Scientist: The target is an anti-anti-sigma factor from Chromatiaceae: MNTSRATASDPERLMLTGELTIYTVGETLAQLRAQLAEQPIRALDLSEVTELDGAGLQVLLWLCDTAQARGQPLRVVAHSTAVAEVLNLLQLNERLALTASPSGGTTS

The starting antibody Fv, numbered sequentially along each chain, is: VH: QVQLQESGPGLVKPSETLSLTCTVSGGSISFGYWSWIRQPPGKGLEWIGYILGTWLPNYNPSLRSRVTISVDTSKNQFSLKLSSVTAADTAVYYCARLPSLIPEFEDLEPIWGQGTMVTVSS VL: DIQMTQSPSSLSASVGDRVTITCQASQDIGDLLNWYQQKPGKAPKLLIYDATKLQTGVPSRFSGSGSGTDFTFTISSLQPEDIATYYCQQQSLLSVTFGLGTKVDIK

Here is the predicted structure of the unmutated complex.
């Protein structure tokens, strides 16, 4: 799993690339903690996430919880088919849209 | 300013369900690691599980089959149910907000309830 | 499942002594390690978070060091009010594990 910021014109947008699973969650958490120490994350791009399991989902929920606790809700601005399948299976589409704040849905 | 208070029966019969509630005052239950921890008399601390804000719980694998943690946001409470109890479940039960995984979050200061003794006896 | 091995299980020291407690994780946990103090009849109190960082209001005689799998908690000069049981705790997104505790007494 790699995390990367968008260009300088959108530095608060973070992209996750690769597998977000029990095998990558420890390294992903370390990367995300380092990213959040530098600046806020306001937009999350999941379009390049190739696999998501229950452990990976906990990372996403942690990001959403953290953002709401700061009064700076996170928007999921794009997501892959792999992410969509998990969110549909667990019926979390609306909850993530609510935590990402306005307009009522995730976009891709 | 945030305070946590455990409530529930102090005595539970074997094979029944232990049920506890933690009331959060002075802050919102919508964020944080809302946790249950227990301590048998004279022994160490054992994590039971947590729920992250109002999302999904995570449980200690050794207890997972018997544990449910849930949130009632309208009452600003979270609850523990532990099924099929035995004498081994006799302990002081604490509710707590555990430290954030982002240390810059001063608004999510860790805090513990006073604990409540639960005895499992016939 | 992450196991935490804490040692010693108990110790006695004189006022002013340097006290050292160790904790070993069964796998690399980075710096996600906390230290707690618990006095009899009371809830645990956080002293050190992220292995080395002092919680607000905690005296500077308490410190933590280490990363990865090996962690150390130190009281630089033991005081009478430091009589307690001390616990290490790992905290990840998926689990929380406490060490078995170290009882510290004054001799």
């Amino acid at each position: 799993m790699n995390t990367s910021r968008a260009t300088a014109s959108d530095p608060e947008r973070l992209m996750l690339t690769g597998e977000l699973t029990i095998y990558t969650v420890g390294e992903t958490l370390a990367q995300l903690r380092a990213q959040l120490a530098e600046q806020p994350i306001r937009a999350l791009d999941l379009s390049e996430v190739t696999e998501l399991d229950g452990a990976g989902l906990q990372v996403l929920l942690w990001l959403c919880d953290t953002a709401q606790a700061r009064g700076q809700p996170l928007r999921v601005v794009a997501h892959s088919t792999a992410v969509a399948e998990v969110l549909n299976l667990l019926q979390l589409n609306e909850r993530l849209a609510l935590t990402a704040s306005p307009s009522g849905g995730t976009t891709s | 300013q945030v305070q946590l208070q455990e409530s529930g029966p102090g005595l539970v019969k074997p094979s029944e369900t232990l049920s506890l509630t933690c009331t959060v005052s002075g802050g919102s239950i919508s964020f944080g690691y809302w946790s249950w921890i227990r301590q048998p008399p004279g022994k160490g601390l054992e994590w039971i599980g947590y729920i992250l804000g109002t999302w999904l719980p995570n449980y200690n694998p050794s207890l997972r089959s018997r544990v449910t943690i849930s949130v009632d946001t309208s009452k600003n409470q979270f609850s523990l149910k532990l099924s099929s109890v035995t004498a081994a479940d006799t302990a002081v039960y604490y509710c707590a907000r555990l430290p954030s995984l982002i240390p810059e979050f001063e608004d999510l200061e860790p805090i513990w309830g006073q604990g409540t003794m639960v005895t499992v006896s016939s | 499942d992450i196991q935490m091995t804490q040692s010693p299980s108990s110790l006695s020291a004189s006022v002013g002594d340097r006290v050292t407690i160790t904790c070993q994780a069964s796998q690399d946990i980075g710096d996600l390690l906390n230290w707690y103090q618990q006095k009899p009849g009371k809830a645990p109190k956080l002293l050190i978070y992220d292995a080395t960082k002092l919680q607000t209001g905690v005296p500077s005689r308490f410190s933590g060091s280490g990363s990865g799998t090996d962690f150390t908690f130190t009281i630089s000069s033991l005081q009478p009010e430091d009589i307690a049981t001390y616990y290490c705790q790992q905290q990840s997104l998926l689990s929380v594990t406490f060490g078995l505790g170290t009882k510290v007494d004054i001799k």

Colleague: Every structure and outcome here is computed, not measured.

Scientist: Light-chain L93 packs against target L29, V59 and W62. Where is the L93I variant predicted to land relative to the starting design?

Colleague: Far below it, with no reliable pose. Isoleucine is just as hydrophobic but branches nearer the backbone, so this spot probably demands a particular shape.

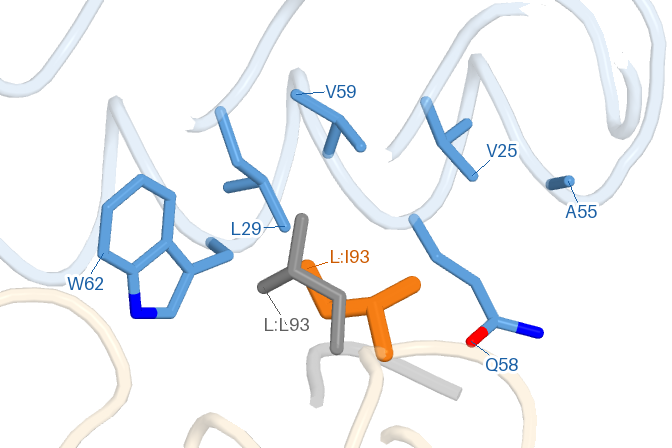
Light-chain L93I near target L29, V59 and W62, with the old side chain gray, the new one orange and target residues blue. Each close-up shows one of several predicted models, with close polar atoms joined by dashes; the text goes by what most predictions agree on, which may be fewer bonds.

Scientist: The start remains the working design, then. Heavy-chain L56 touches target L61, and heavy-chain L108 touches target A69. True or false: L56F with L108E weakens predicted binding.

Colleague: False; it barely shifts, and neither is kept. In a different pose, F56 meets target L61 and R95, while E108 has no steady partner. A gain and a loss might cancel, or both might be neutral.

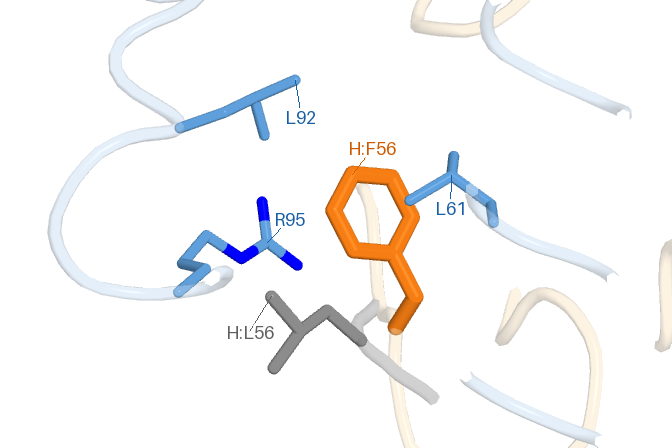
Heavy-chain L56F near target L61, L92 and R95, with the old binder laid onto the new pose.

Scientist: Heavy-chain G53, in CDR-H2, only grazes target D65. Is the G53Q variant predicted to bind more tightly than the working design?

Colleague: No, far less tightly, and it cannot be placed with confidence. The loop may need glycine's small size or backbone freedom.

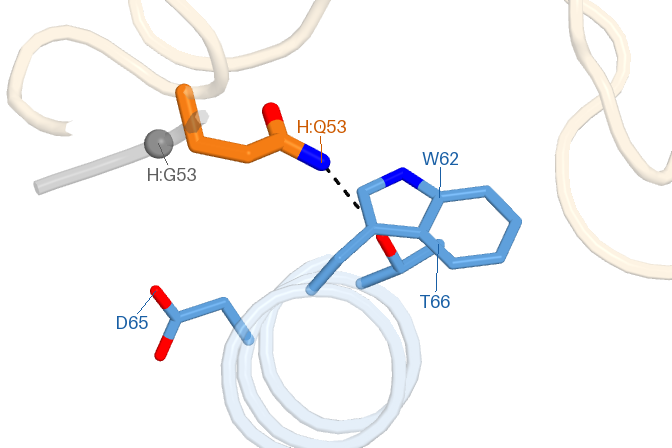
Heavy-chain G53Q near target W62, D65 and T66.

Scientist: Heavy-chain F105 rests on target T66 and R70, and light-chain L94 on target A55 and Q58. Compare the variant carrying F105L and L94S with the working design: which is predicted to bind more tightly?

Colleague: The working design, by a wide margin. The variant has no dependable pose. Serine plausibly gives up useful nonpolar packing, but either replacement could be responsible.

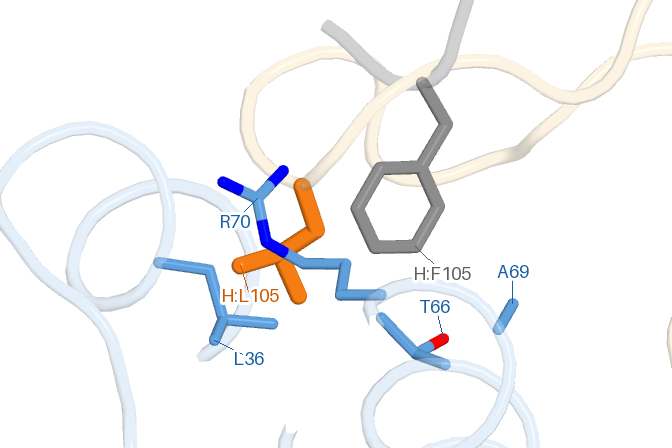
Heavy-chain F105L near target T66, A69 and R70, laid onto the earlier pose.

Scientist: Heavy-chain E106, in CDR-H3, has no consistent target contact. Does E106D favour or disfavour predicted binding?

Colleague: Neither, it seems, so it is set aside. D106 touches target T66. Elsewhere, heavy-chain W55 and I102 gain packing, while heavy-chain L52 and L56 lose target L61 and heavy-chain L101 loses its backbone hydrogen bond to target R33. These shifts may balance out.

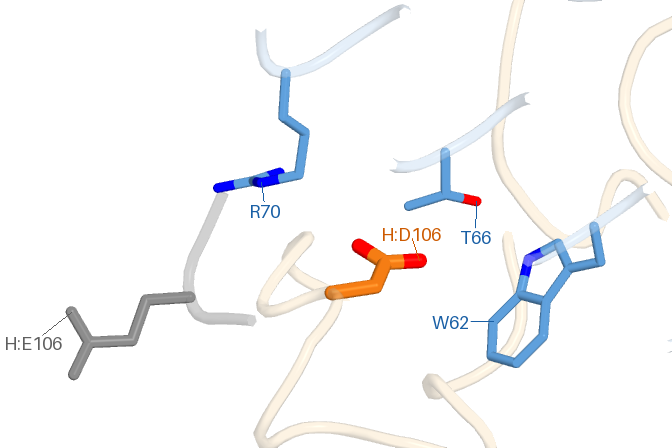
Heavy-chain E106D near target W62, T66 and R70, with the old binder laid onto the new pose.

Scientist: Heavy-chain F31, in CDR-H1, lies against target Q68 and A69. Where do the predictions put F31L?

Colleague: On par with the working design, which stays. Leucine keeps both contacts, suggesting that the ring is dispensable, and heavy-chain W55 picks up target L92.

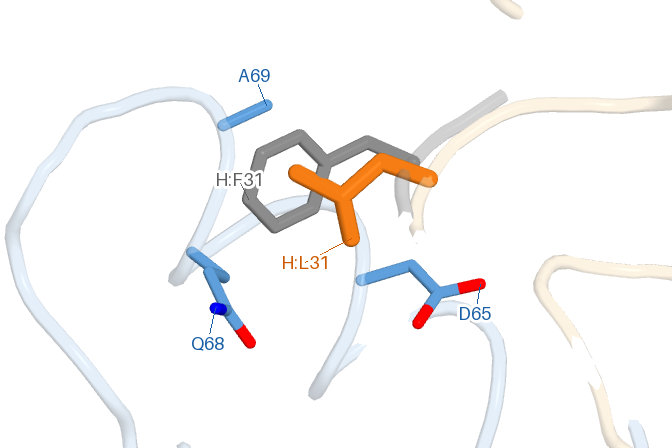
Heavy-chain F31L near target D65, Q68 and A69.

Scientist: Light-chain L32 packs against target R33, and light-chain L94 against target A55 and Q58. True or false: L32W with L94I weakens predicted binding.

Colleague: True, it becomes weaker, and no trustworthy pose emerges. Tryptophan might crowd R33, or isoleucine might fit poorly where leucine sat; this pair cannot tell us which.

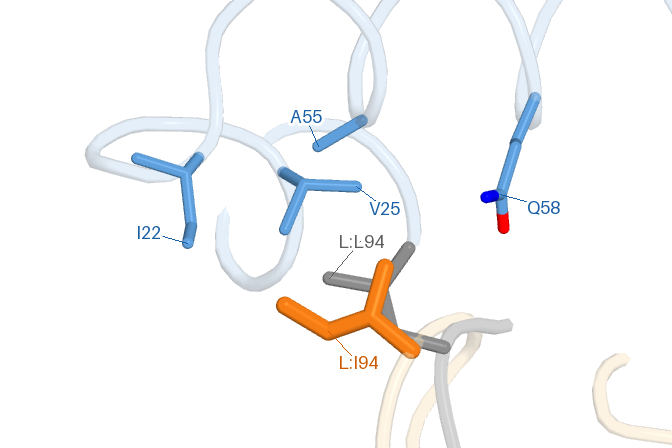
Light-chain L94I near target I22, A55 and Q58.

Scientist: Take heavy-chain F31 again, on target Q68 and A69, and light-chain L93, on target L29, V59 and W62. Does combining F31N and L93I give tighter predicted binding?

Colleague: No, much weaker, with the pose uncertain. L93I alone causes a large drop, so this says little about asparagine at heavy-chain 31.

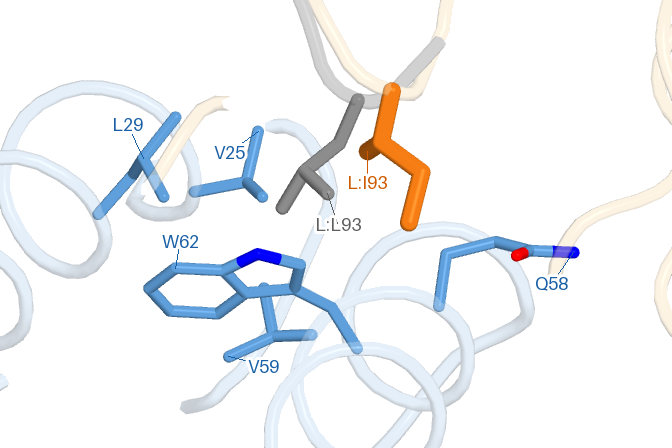
Light-chain L93I near target L29, V59 and W62, laid onto the earlier pose.

Scientist: Heavy-chain I102 contacts target L36, W62 and T66. Pair I102F with heavy-chain F31Y, at the Q68 and A69 contact. Which is expected to bind more tightly, this variant or the working design?

Colleague: The working design does. The variant finds no convincing placement. A ring at 102 may be too bulky, though the tyrosine's hydroxyl could also contribute.

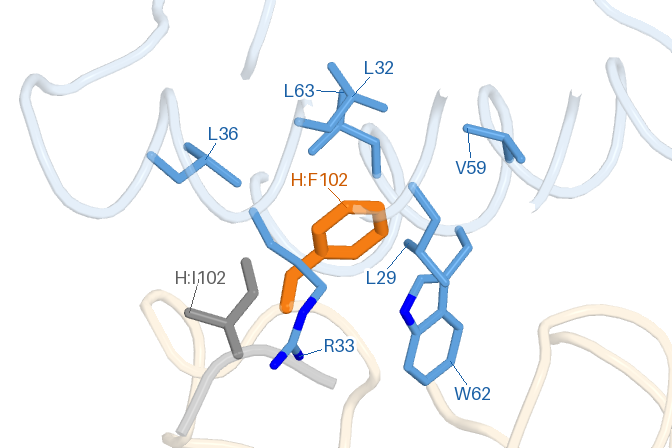
Heavy-chain I102F near target R33, L36 and W62.

Scientist: Back to heavy-chain F105, on target T66 and R70. Does F105D favour or disfavour predicted binding?

Colleague: It favours it, and this variant becomes the working design. D105 only brushes R70, though a negative charge may suit that arginine's surroundings. Heavy-chain W55 gains target L92, but it does so in neutral variants too, so the contacts do not fully explain the gain.

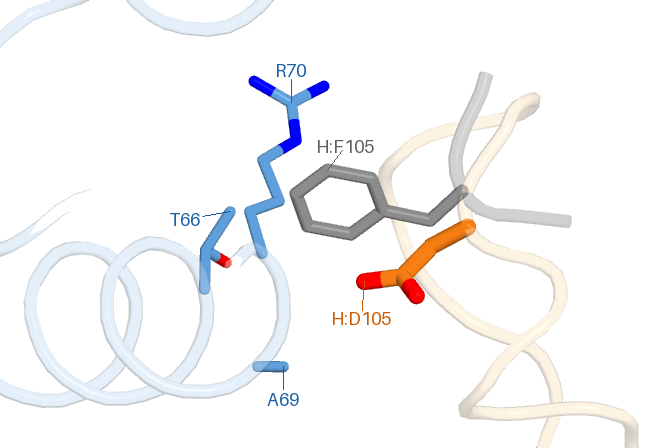
Heavy-chain F105D near target T66, A69 and R70.

Scientist: Heavy-chain I102 now touches target W62, T66 and R70, while heavy-chain E106 still lacks a steady partner. Where is I102G with E106D predicted to land?

Colleague: Above the working design, so both are carried forward. G102 has only faint contact with target W62 and T66, and D106 with target R70. However, heavy-chain P103 now packs against target L36, and heavy-chain D105 forms a salt bridge with R70. Removing bulk may let CDR-H3 settle differently. E106D was neutral in the starting design, but neither replacement is isolated in this one.

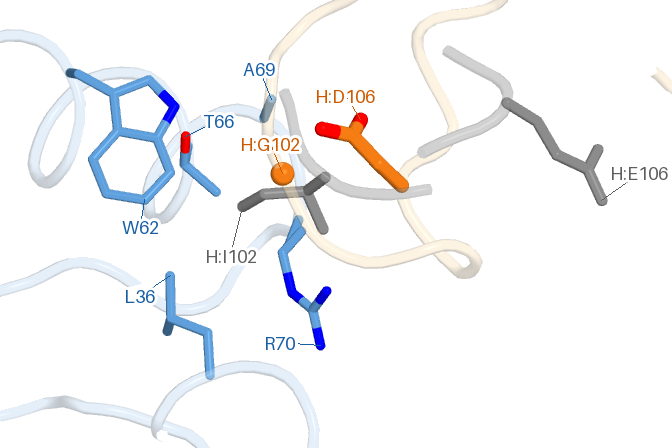
Heavy-chain I102G and E106D near target L36, W62, T66 and R70.

Scientist: Heavy-chain L101 touches target W62 and hydrogen-bonds through its backbone to target R33, which also forms a salt bridge with light-chain D50. True or false: L101R with D50S weakens predicted binding.

Colleague: True, severely, and no clear pose remains. The pair removes an acid and adds a positive charge beside R33, which probably spoils the charge match.

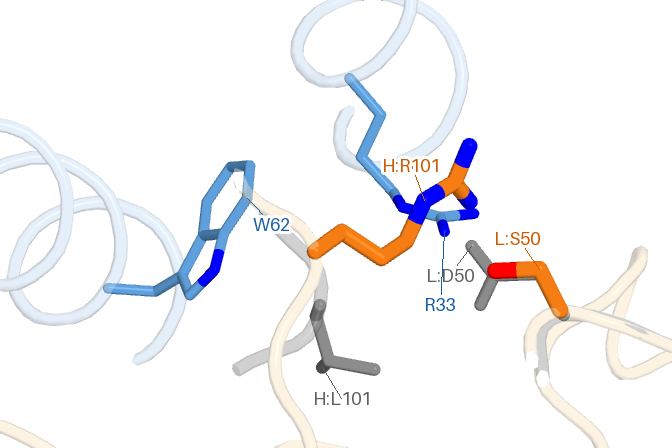
Heavy-chain L101R and light-chain D50S near target R33 and W62, laid onto the earlier pose.

Scientist: In CDR-L3, light-chain L93 now contacts target L29, Q58, V59 and W62, and light-chain L94 contacts target I22, A55 and Q58. Is L93Q with L94W predicted to bind more tightly?

Colleague: No, far less tightly, without a reliable placement. Glutamine brings polarity to a largely hydrophobic patch and tryptophan adds bulk; either could disrupt the fit.

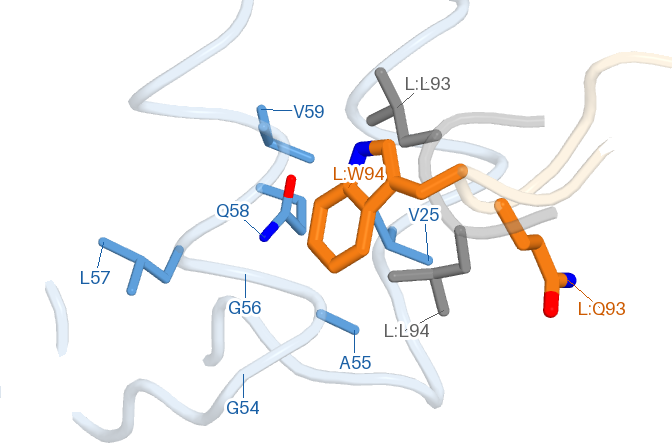
Light-chain L93Q and L94W near target A55, Q58 and V59, laid onto the earlier pose.

Scientist: Light-chain G30, in CDR-L1, makes no lasting target contact. Between G30R and the working design, which has the tighter predicted binding?

Colleague: The working design, by far. The variant's pose is unresolved, and no lost contact explains the drop. Arginine might distort the loop or disturb the salt bridge between neighbouring light-chain D31 and target R33.

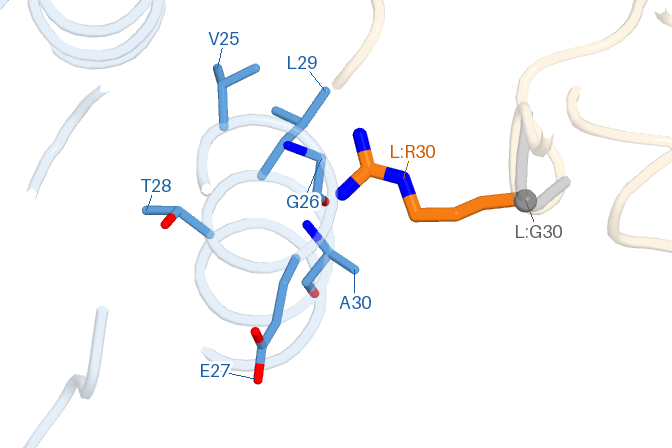
Light-chain G30R near target E27, L29 and A30, laid onto the earlier pose.

Scientist: Heavy-chain Y33 packs against target W62, and heavy-chain L56 against target L61. Does Y33F with L56F favour or disfavour predicted binding?

Colleague: It favours it, and both are kept. F33 retains W62, while F56 spans L61 and target L92, although heavy-chain N58 loses its hydrogen bond to target Q58. Broader hydrophobic packing may explain the gain, but the credit belongs to the pair: L56F gave no net gain alongside L108E.

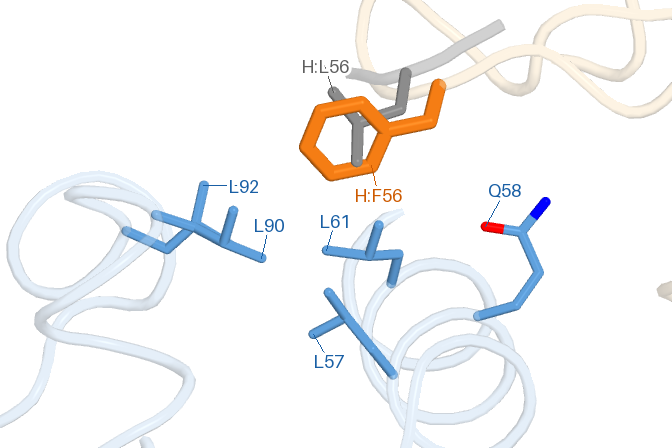
Heavy-chain L56F near target Q58, L61 and L92.

Scientist: Which design is best overall?

Colleague: That one, with heavy-chain Y33F, L56F, I102G, F105D and E106D. Its predicted binding is far better than the start's, though its modelled interface is only moderately confident. Its sequence is: VH: QVQLQESGPGLVKPSETLSLTCTVSGGSISFGFWSWIRQPPGKGLEWIGYILGTWFPNYNPSLRSRVTISVDTSKNQFSLKLSSVTAADTAVYYCARLPSLGPEDDDLEPIWGQGTMVTVSS VL: DIQMTQSPSSLSASVGDRVTITCQASQDIGDLLNWYQQKPGKAPKLLIYDATKLQTGVPSRFSGSGSGTDFTFTISSLQPEDIATYYCQQQSLLSVTFGLGTKVDIK

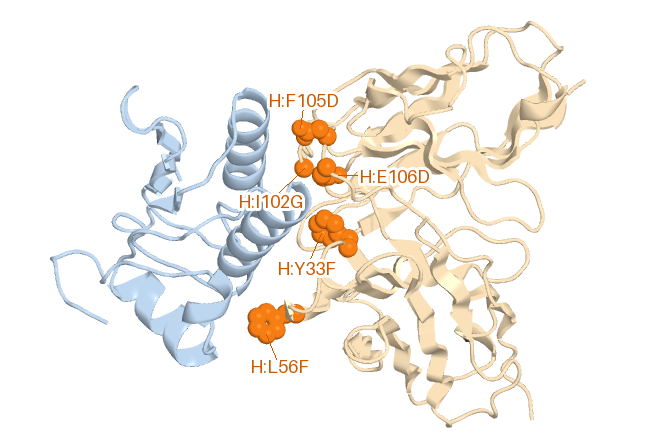
The final complex, with the target pale blue, the binder pale orange and side chains that differ from the start as orange spheres.

Scientist: What does this target want from a binder?

Colleague: The predictions favour nonpolar side chains against its helices. Heavy-chain F33, L52 and L101 and light-chain L93 surround target W62, while heavy-chain W55 and F56 cover target L61 and L92. Leucine is preferred at light-chain 93 and worth keeping at 94, whereas heavy-chain 31 accepts phenylalanine or leucine.

They also favour acids facing target arginines: light-chain D31 and D50 at R33, and heavy-chain D105 at R70, the latter in a loop carrying G102 and D106.

They argue against isoleucine at light-chain 93, glutamine at heavy-chain 53 and arginine at light-chain 30. With less certainty, because those replacements come in pairs, they discourage positive charge near target R33 and large rings at heavy-chain 102 or light-chain 32 and 94.